# Tuning a minibinder against a winged helix-turn-helix regulator

The starting design is an 82-residue minibinder that lays two helices against a winged helix-turn-helix transcriptional regulator from Cytophagales. None of these binders has been made or tested; all structures and outcomes are computed.

The target, possibly one domain of the full protein: MVGQTATRFSACLLFSANALARATTAIGDAAFSRFGLSYSHAYLLSEVAVMPGATPSYLSQQLYLTPSTVTRLIEKLEQKGLVTRRPDGKNTLVYATEAGQALVPAITDAWQQNWDTFKGLLGDEEALKLTERVFKAADALSGKP

The starting binder: SEESIYELRRELHRLAGEAAAIMAAADKEEKAELVRLYRAMKQVLRNGDSPENKEEYRRLARAFRKVIRRIERRIERRKRAQ

Modelled complex:
Amino acid sequence: MVGQTATRFSACLLFSANALARATTAIGDAAFSRFGLSYSHAYLLSEVAVMPGATPSYLSQQLYLTPSTVTRLIEKLEQKGLVTRRPDGKNTLVYATEAGQALVPAITDAWQQNWDTFKGLLGDEEALKLTERVFKAADALSGKP
Amino acid sequence: SEESIYELRRELHRLAGEAAAIMAAADKEEKAELVRLYRAMKQVLRNGDSPENKEEYRRLARAFRKVIRRIERRIERRKRAQ
Repeated sequence: MVGQTATRFSACLLFSANALARATTAIGDAAFSRFGLSYSHAYLLSEVAVMPGATPSYLSQQLYLTPSTVTRLIEKLEQKGLVTRRPDGKNTLVYATEAGQALVPAITDAWQQNWDTFKGLLGDEEALKLTERVFKAADALSGKP
Repeated sequence: SEESIYELRRELHRLAGEAAAIMAAADKEEKAELVRLYRAMKQVLRNGDSPENKEEYRRLARAFRKVIRRIERRIERRKRAQ
């Protein structure tokens, strides 16, 4: 980014945020491709594994995703045998299977490798500061009443 | 200098992964305690970066690690008994 391109759109928050999202997604998806998972599936599986019986509503809130997106992610993980759904009245409870639990250490290692990659490209302190500013902005812009 | 709120959030991310990895070996009460502490740690770090919040996080994180350690020791004993 520094001194590499002459685009007038670099001054635009919308453009720059989406450029960042695509770049980080490419790194994240590469780290999880050997599991047949996108980064979103990895986040969801890990959260379910630490929160047995998590509801889709809880997962939507934690992952900053729409309910329909969460449902599609759960369906894919269930198809792969990594989670199960159990009805509980009006709710659906999500659980990691034995196979899903077994992937968690590898997912955690992949997240550490991603973090190391971000630190190597951006610098240790700048990686932390950028993460802080990006999440604060995303939270503020979500407009939750 | 002092530990930043973002370093503590990175720690929570790692600790949650450790707990997730051993959740299947946790008994009913251990699962409930891990879930309770995990929710509490997330909330405290969301409340802000005051020294009081950071200290409360550290207290919760110590309790969380104790539960994880107990389960890990049980897993290790079972492996040696095989």

Along the binder's first helix, Y6, E7, R10 and H13 meet the target's E132, L128, W115 and W111, respectively, while A20 and M23 rest near the target's V50. On the second helix, V35, Y38 and R39 gather around the target's M51, and Y38 and K42 reach its E47.

Each mutant carries one swap in the binder and is compared with the current lead, the best design so far.

## H13F

What happens when phenylalanine replaces H13? The swap is predicted to be beneficial. Histidine on the first helix lies against the target's W111, and phenylalanine keeps that contact while also reaching Y43. A larger, nonpolar ring probably suits these aromatic neighbors better. This mutant becomes the current lead.

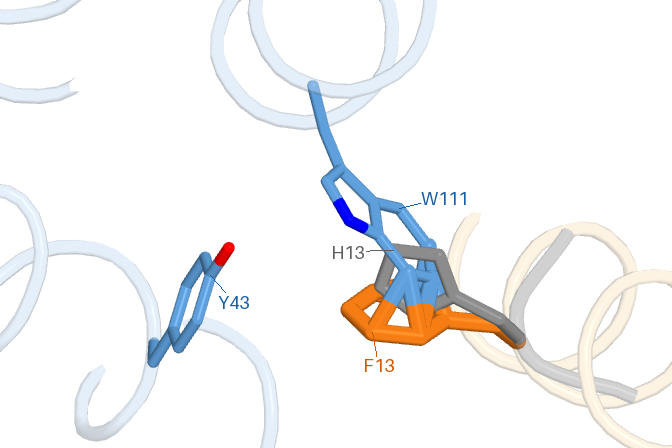
H13F beside the target's Y43 and W111, with the old side chain gray, the new one orange and target residues blue. Throughout, dashed lines are the polar contacts of just the one model drawn; the text follows the consensus of the predictions, so the two can differ.

## R14K

Can lysine stand in for R14? The predicted effect is neutral. Arginine only grazes the target's W111 and Q112, and lysine grazes W111 alone. Exchanging positive side chains at the edge of the interface seems to matter little, and R14 stays.

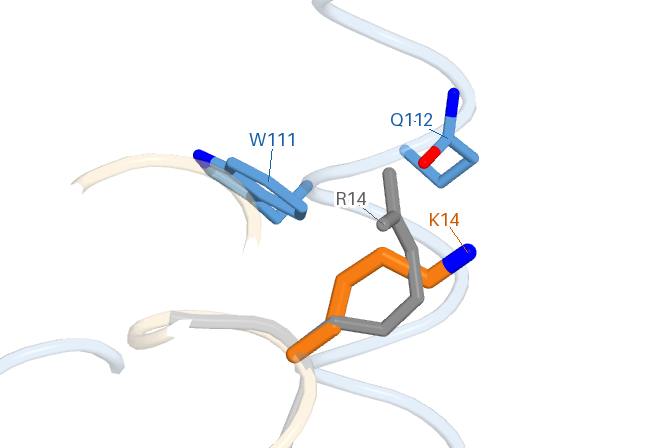
R14K with the target's W111 and Q112.

## A20N

How does asparagine fare at position 20? This mutant is a far poorer predicted binder. Alanine nestles against the target's A49, V50 and V104. Asparagine retains those contacts and adds hydrogen bonds, including to the backbone of the target's S46 and V50. However, the binder's A21 loses the target's P105, and M23 loses P52. The extra bulk may push the helix out of place.

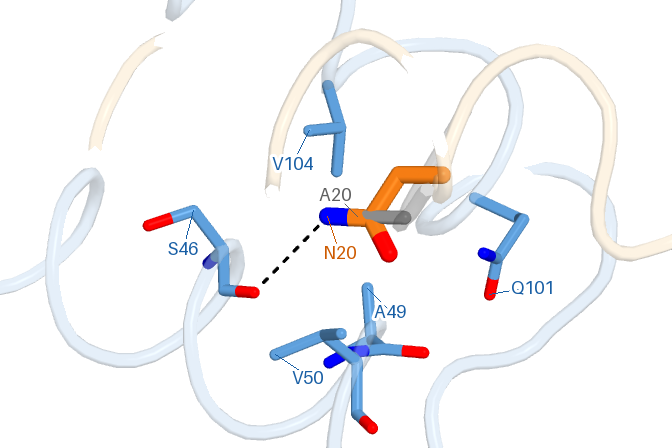
A20N among the target's S46, A49, V50, Q101 and V104.

## A16F

What about phenylalanine in place of A16? It is predicted to be strongly deleterious. Alanine on the first helix touches the target's V50, but the mutant has no reliable modelled pose. A ring may be too large here, though there are no new contacts to confirm that.

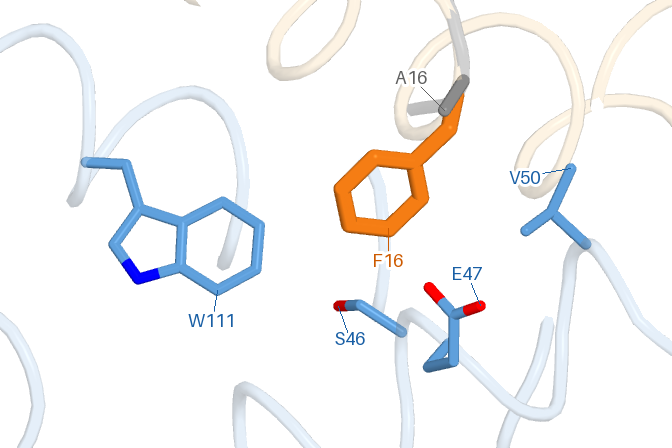
A16F near the target's S46, E47, V50 and W111.

## A21F

And the same swap at A21? Again, the result is a much poorer predicted binder. Both alanine and phenylalanine lean on the target's P105, so the contacts don't explain the drop.

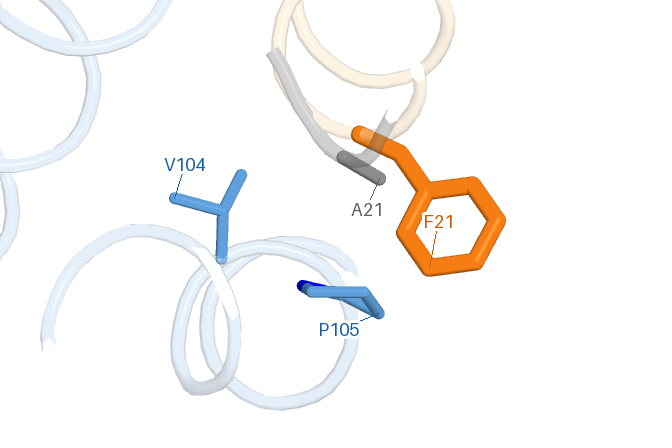
A21F beside the target's V104 and P105.

## R10P

What does proline do in place of R10? The swap is predicted to be neutral. Arginine rests on the target's W115, while proline touches W111, W115 and L128. Proline tends to strain helices, which might offset its broader nonpolar contact. The current lead keeps arginine.

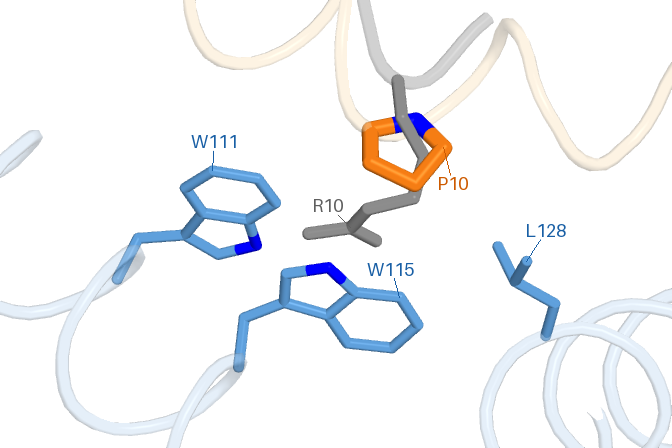
R10P with the target's W111, W115 and L128.

## Y38L

Can leucine do the job of Y38? The prediction is strongly deleterious. This second-helix tyrosine hydrogen-bonds to the target's E47 and lies against E47, V50 and M51. Leucine holds on to V50 and M51 but has no hydroxyl to offer E47. The binder's A20 also loses the target's A49, and M23 loses P52, suggesting that tyrosine helps seat both helices.

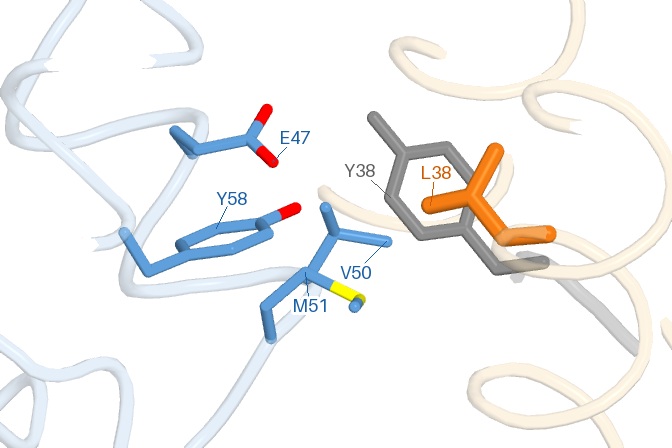
Y38L near the target's E47, V50, M51 and Y58.

## A20G

What if position 20 becomes glycine? This gives a better predicted binder. Where alanine presses against the target's A49, V50 and V104, glycine just brushes them and Q101. Glycine usually costs a helix some stability, but here it may let the backbone settle more comfortably against the target. A20G joins H13F in the current lead.

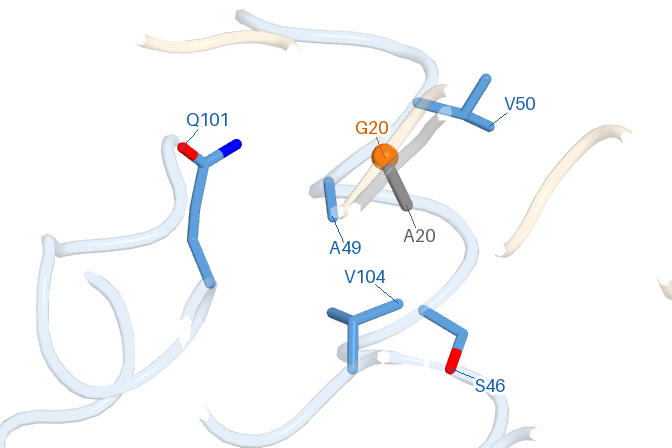
A20G among the target's S46, A49, V50, Q101 and V104.

## S4T

Does threonine at position 4 make a difference? Its predicted effect is neutral. Neither serine nor threonine makes lasting contact with the target from this loop near the binder's N-terminus, and S4 remains.

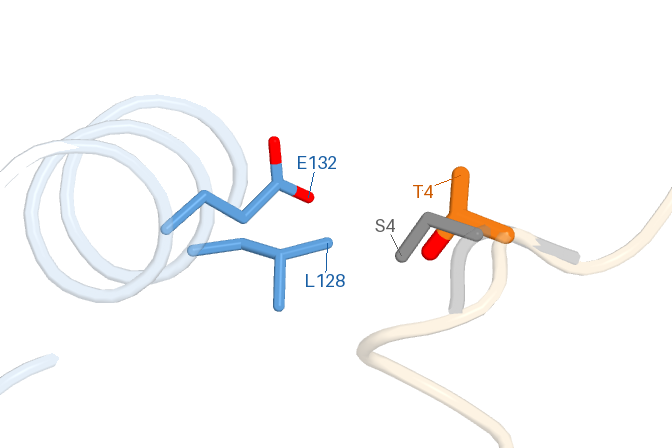
S4T with the target's L128 and E132.

## G20Q

How does glutamine compare with the new glycine? It is predicted to be highly deleterious. In place of glycine's light touch, glutamine hydrogen-bonds to the target's S46 and presses on A49, V50 and V104. Meanwhile the binder's A16, A21 and M23 lose the target's V50, P105 and P52, respectively. As with asparagine, local gains appear to come at the neighbors' expense.

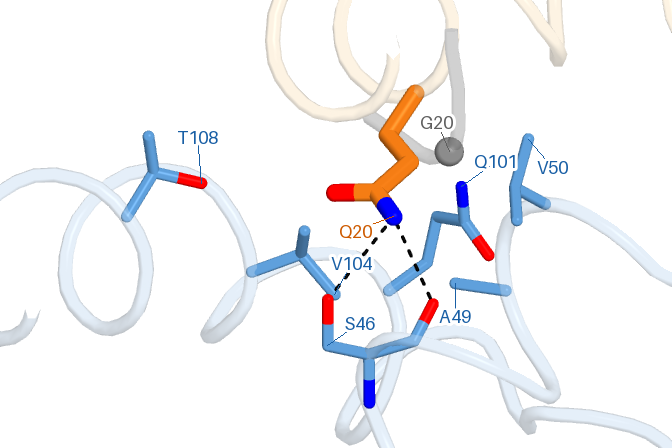
G20Q among the target's S46, A49, V50, Q101, V104 and T108.

## A24N

What does asparagine bring to position 24? The mutant is a better predicted binder. Alanine, late in the first helix, offers only a backbone hydrogen bond to the target's Q101. Asparagine keeps it, settles against E98 and Q101, and hydrogen-bonds to both and to the backbone of A96. The binder's A21 and M23 also gain backbone hydrogen bonds to Q101.

An amide can both donate and accept hydrogen bonds, which likely suits this polar patch. The current lead now carries H13F, A20G and A24N.

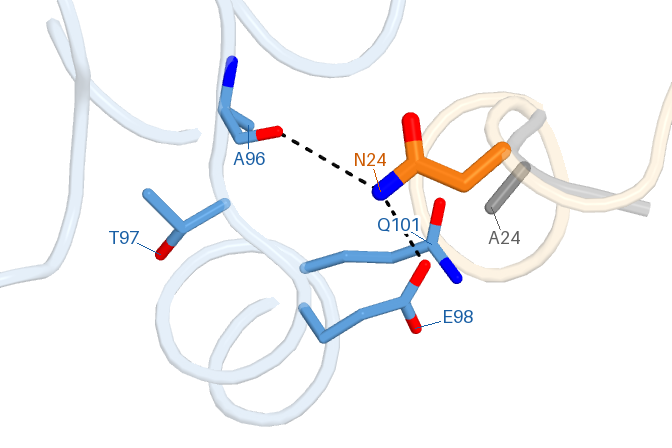
A24N with the target's A96, T97, E98 and Q101.

## Y6V

Can valine replace Y6? The swap comes out neutral in the prediction. Tyrosine, early in the first helix, touches the target's L128 and E132 and hydrogen-bonds to E132. Valine preserves the contacts without the hydrogen bond, while the binder's R46 gains a salt bridge to the target's D139. The changes may balance out, and Y6 stays.

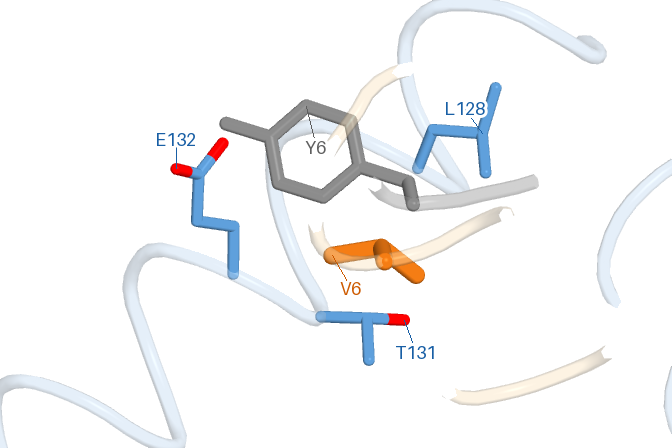
Y6V near the target's L128, T131 and E132.

## R10Q

What happens with glutamine at position 10? This swap is also predicted to be neutral. In the current lead, arginine lies across the target's W111 and W115. Glutamine does likewise and adds a hydrogen bond to W115. A positive charge seems dispensable here, but with no clear gain, R10 remains.

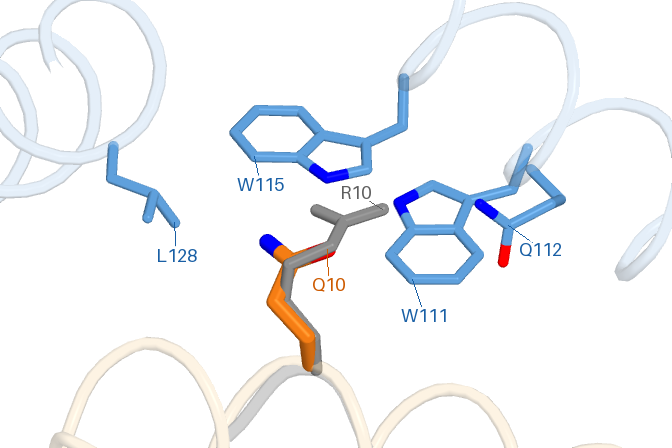
R10Q with the target's W111, Q112, W115 and L128.

## R10D

And aspartate at the same position? It makes a far poorer predicted binder. Arginine's fit against the target's tryptophans gives way to a complex that cannot be modelled with confidence. Since uncharged replacements are tolerated, the likely trouble is a short, negatively charged side chain beside those rings.

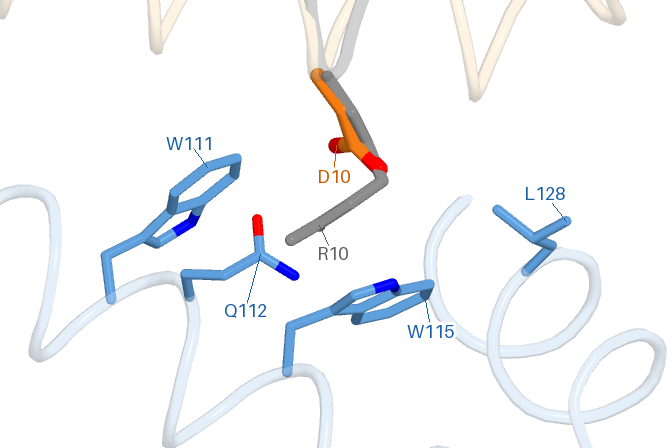
R10D, laid onto the earlier design's pose, near the target's W111, Q112, W115 and L128.

## Y6K

How does lysine do in place of Y6? The swap is predicted to be severely deleterious. Tyrosine sits against the target's L128 and E132, whereas the lysine mutant finds no dependable pose. Lysine might seem a natural partner for E132, but valine's result suggests that nonpolar contact near L128 matters more.

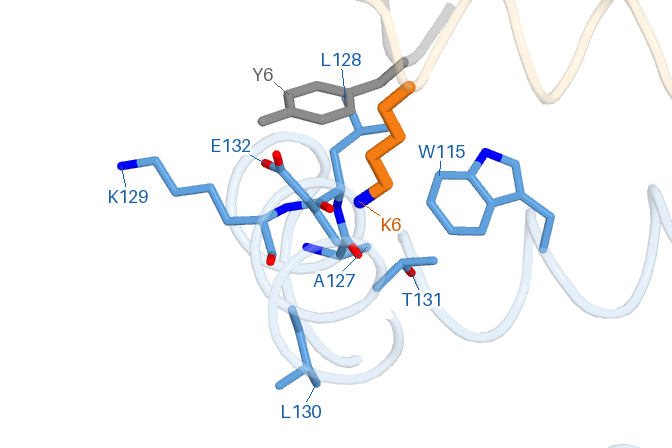
Y6K, laid onto the earlier design's pose, near the target's W115, L128 and E132.

## G17F

What if G17 becomes phenylalanine? The mutant is a poorer predicted binder. This first-helix glycine skims the target's V104 and T108, while the ring reaches S46, V104, I107, T108 and W111. The binder's R10 trades the target's W111 for L128, and A21 picks up V104. Despite the added contacts, fitting the ring in may shift the helix unfavorably.

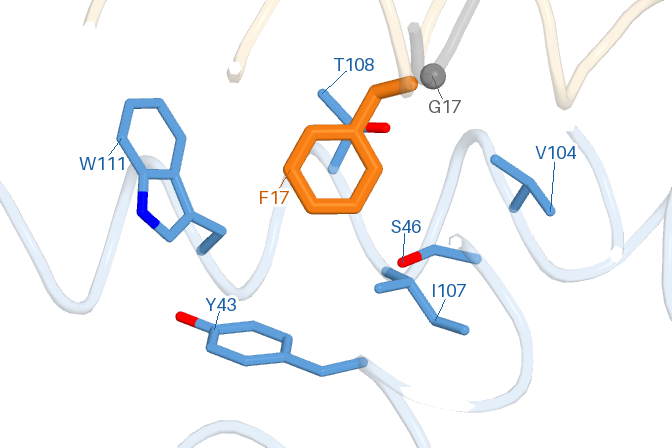
G17F among the target's Y43, S46, V104, I107, T108 and W111.

## R10H

Does histidine change things at position 10? The predicted effect is neutral. Like arginine, it rests against the target's W111 and W115, and its flat ring plausibly covers them about as well. The current lead is unchanged.

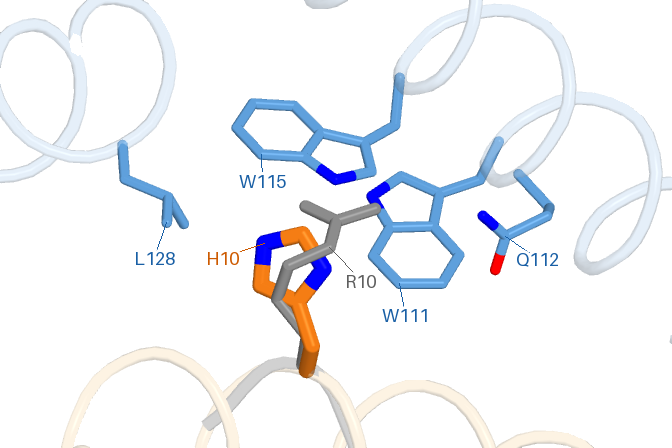
R10H with the target's W111, Q112, W115 and L128.

## G20S

How about serine in place of G20? The swap is predicted to be strongly deleterious. Serine goes beyond glycine's glancing contacts, touching the target's A49 and V104 and hydrogen-bonding to the backbone of S46 and V50. But the binder's M23 loses its backbone hydrogen bond to the target's Q101, and N24 no longer rests against E98. Even a small polar side chain seems to disturb this close fit.

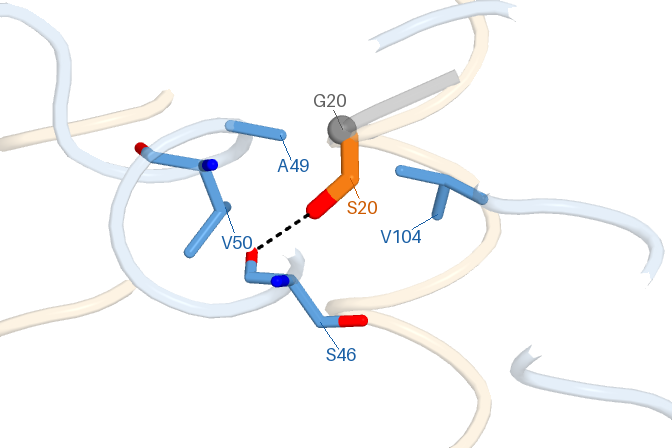
G20S beside the target's S46, A49, V50 and V104.

## G17R

What does arginine do at position 17? It yields a much poorer predicted binder. Glycine skims the target's V104 and T108, while arginine leans on T108 alone. The binder's R10 loses both W111 and W115 on the target, and F13 loses Y43. As with phenylalanine, bulk probably displaces the helix, this time with little new contact to compensate.

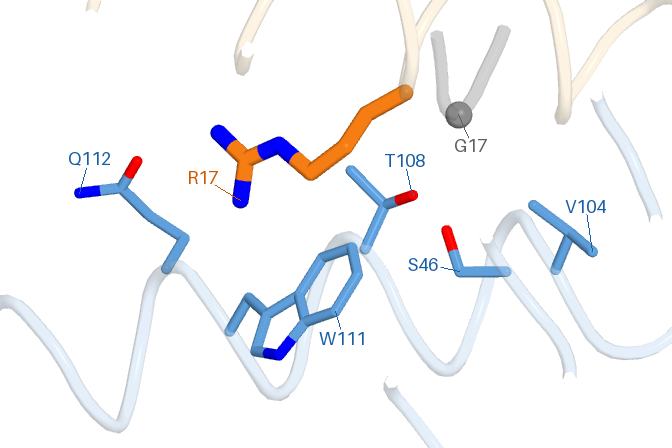
G17R near the target's S46, V104, T108, W111 and Q112.

## What this target wants

The best design combines H13F, A20G and A24N. It is a far better predicted binder than the starting design, and its interface is modelled with confidence.

The final binder: SEESIYELRRELFRLAGEAGAIMNAADKEEKAELVRLYRAMKQVLRNGDSPENKEEYRRLARAFRKVIRRIERRIERRKRAQ

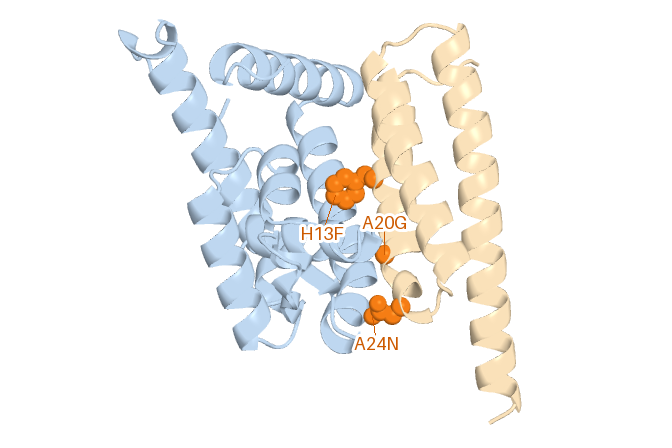
The final complex, with the target pale blue, the binder pale orange and side chains that differ from the start as orange spheres.

The predictions favor a first helix with a slim middle and well-matched side chains on either side. Phenylalanine at binder position 13 suits the target's Y43 and W111, and asparagine at 24 suits the polar patch of A96, E98 and Q101. Between them, they favor alanine over phenylalanine at 16 and 21, and glycine at 17 and 20. Bulk at these positions, or a polar side chain at 20, is predicted to hurt even when it adds contacts.

Position 10, over the target's W111 and W115, tolerates arginine, glutamine, histidine or proline in the predictions, but not aspartate. Position 6, by the target's L128 and E132, accepts tyrosine or valine, but not lysine.

On the second helix, the predictions favor keeping Y38, which pairs nonpolar contact at the target's V50 and M51 with a hydrogen bond to E47. The binder's K42 forms a salt bridge with that same glutamate, and M23, V35 and R39 cover the target's V50 to P52 stretch, though no swap probes their contributions.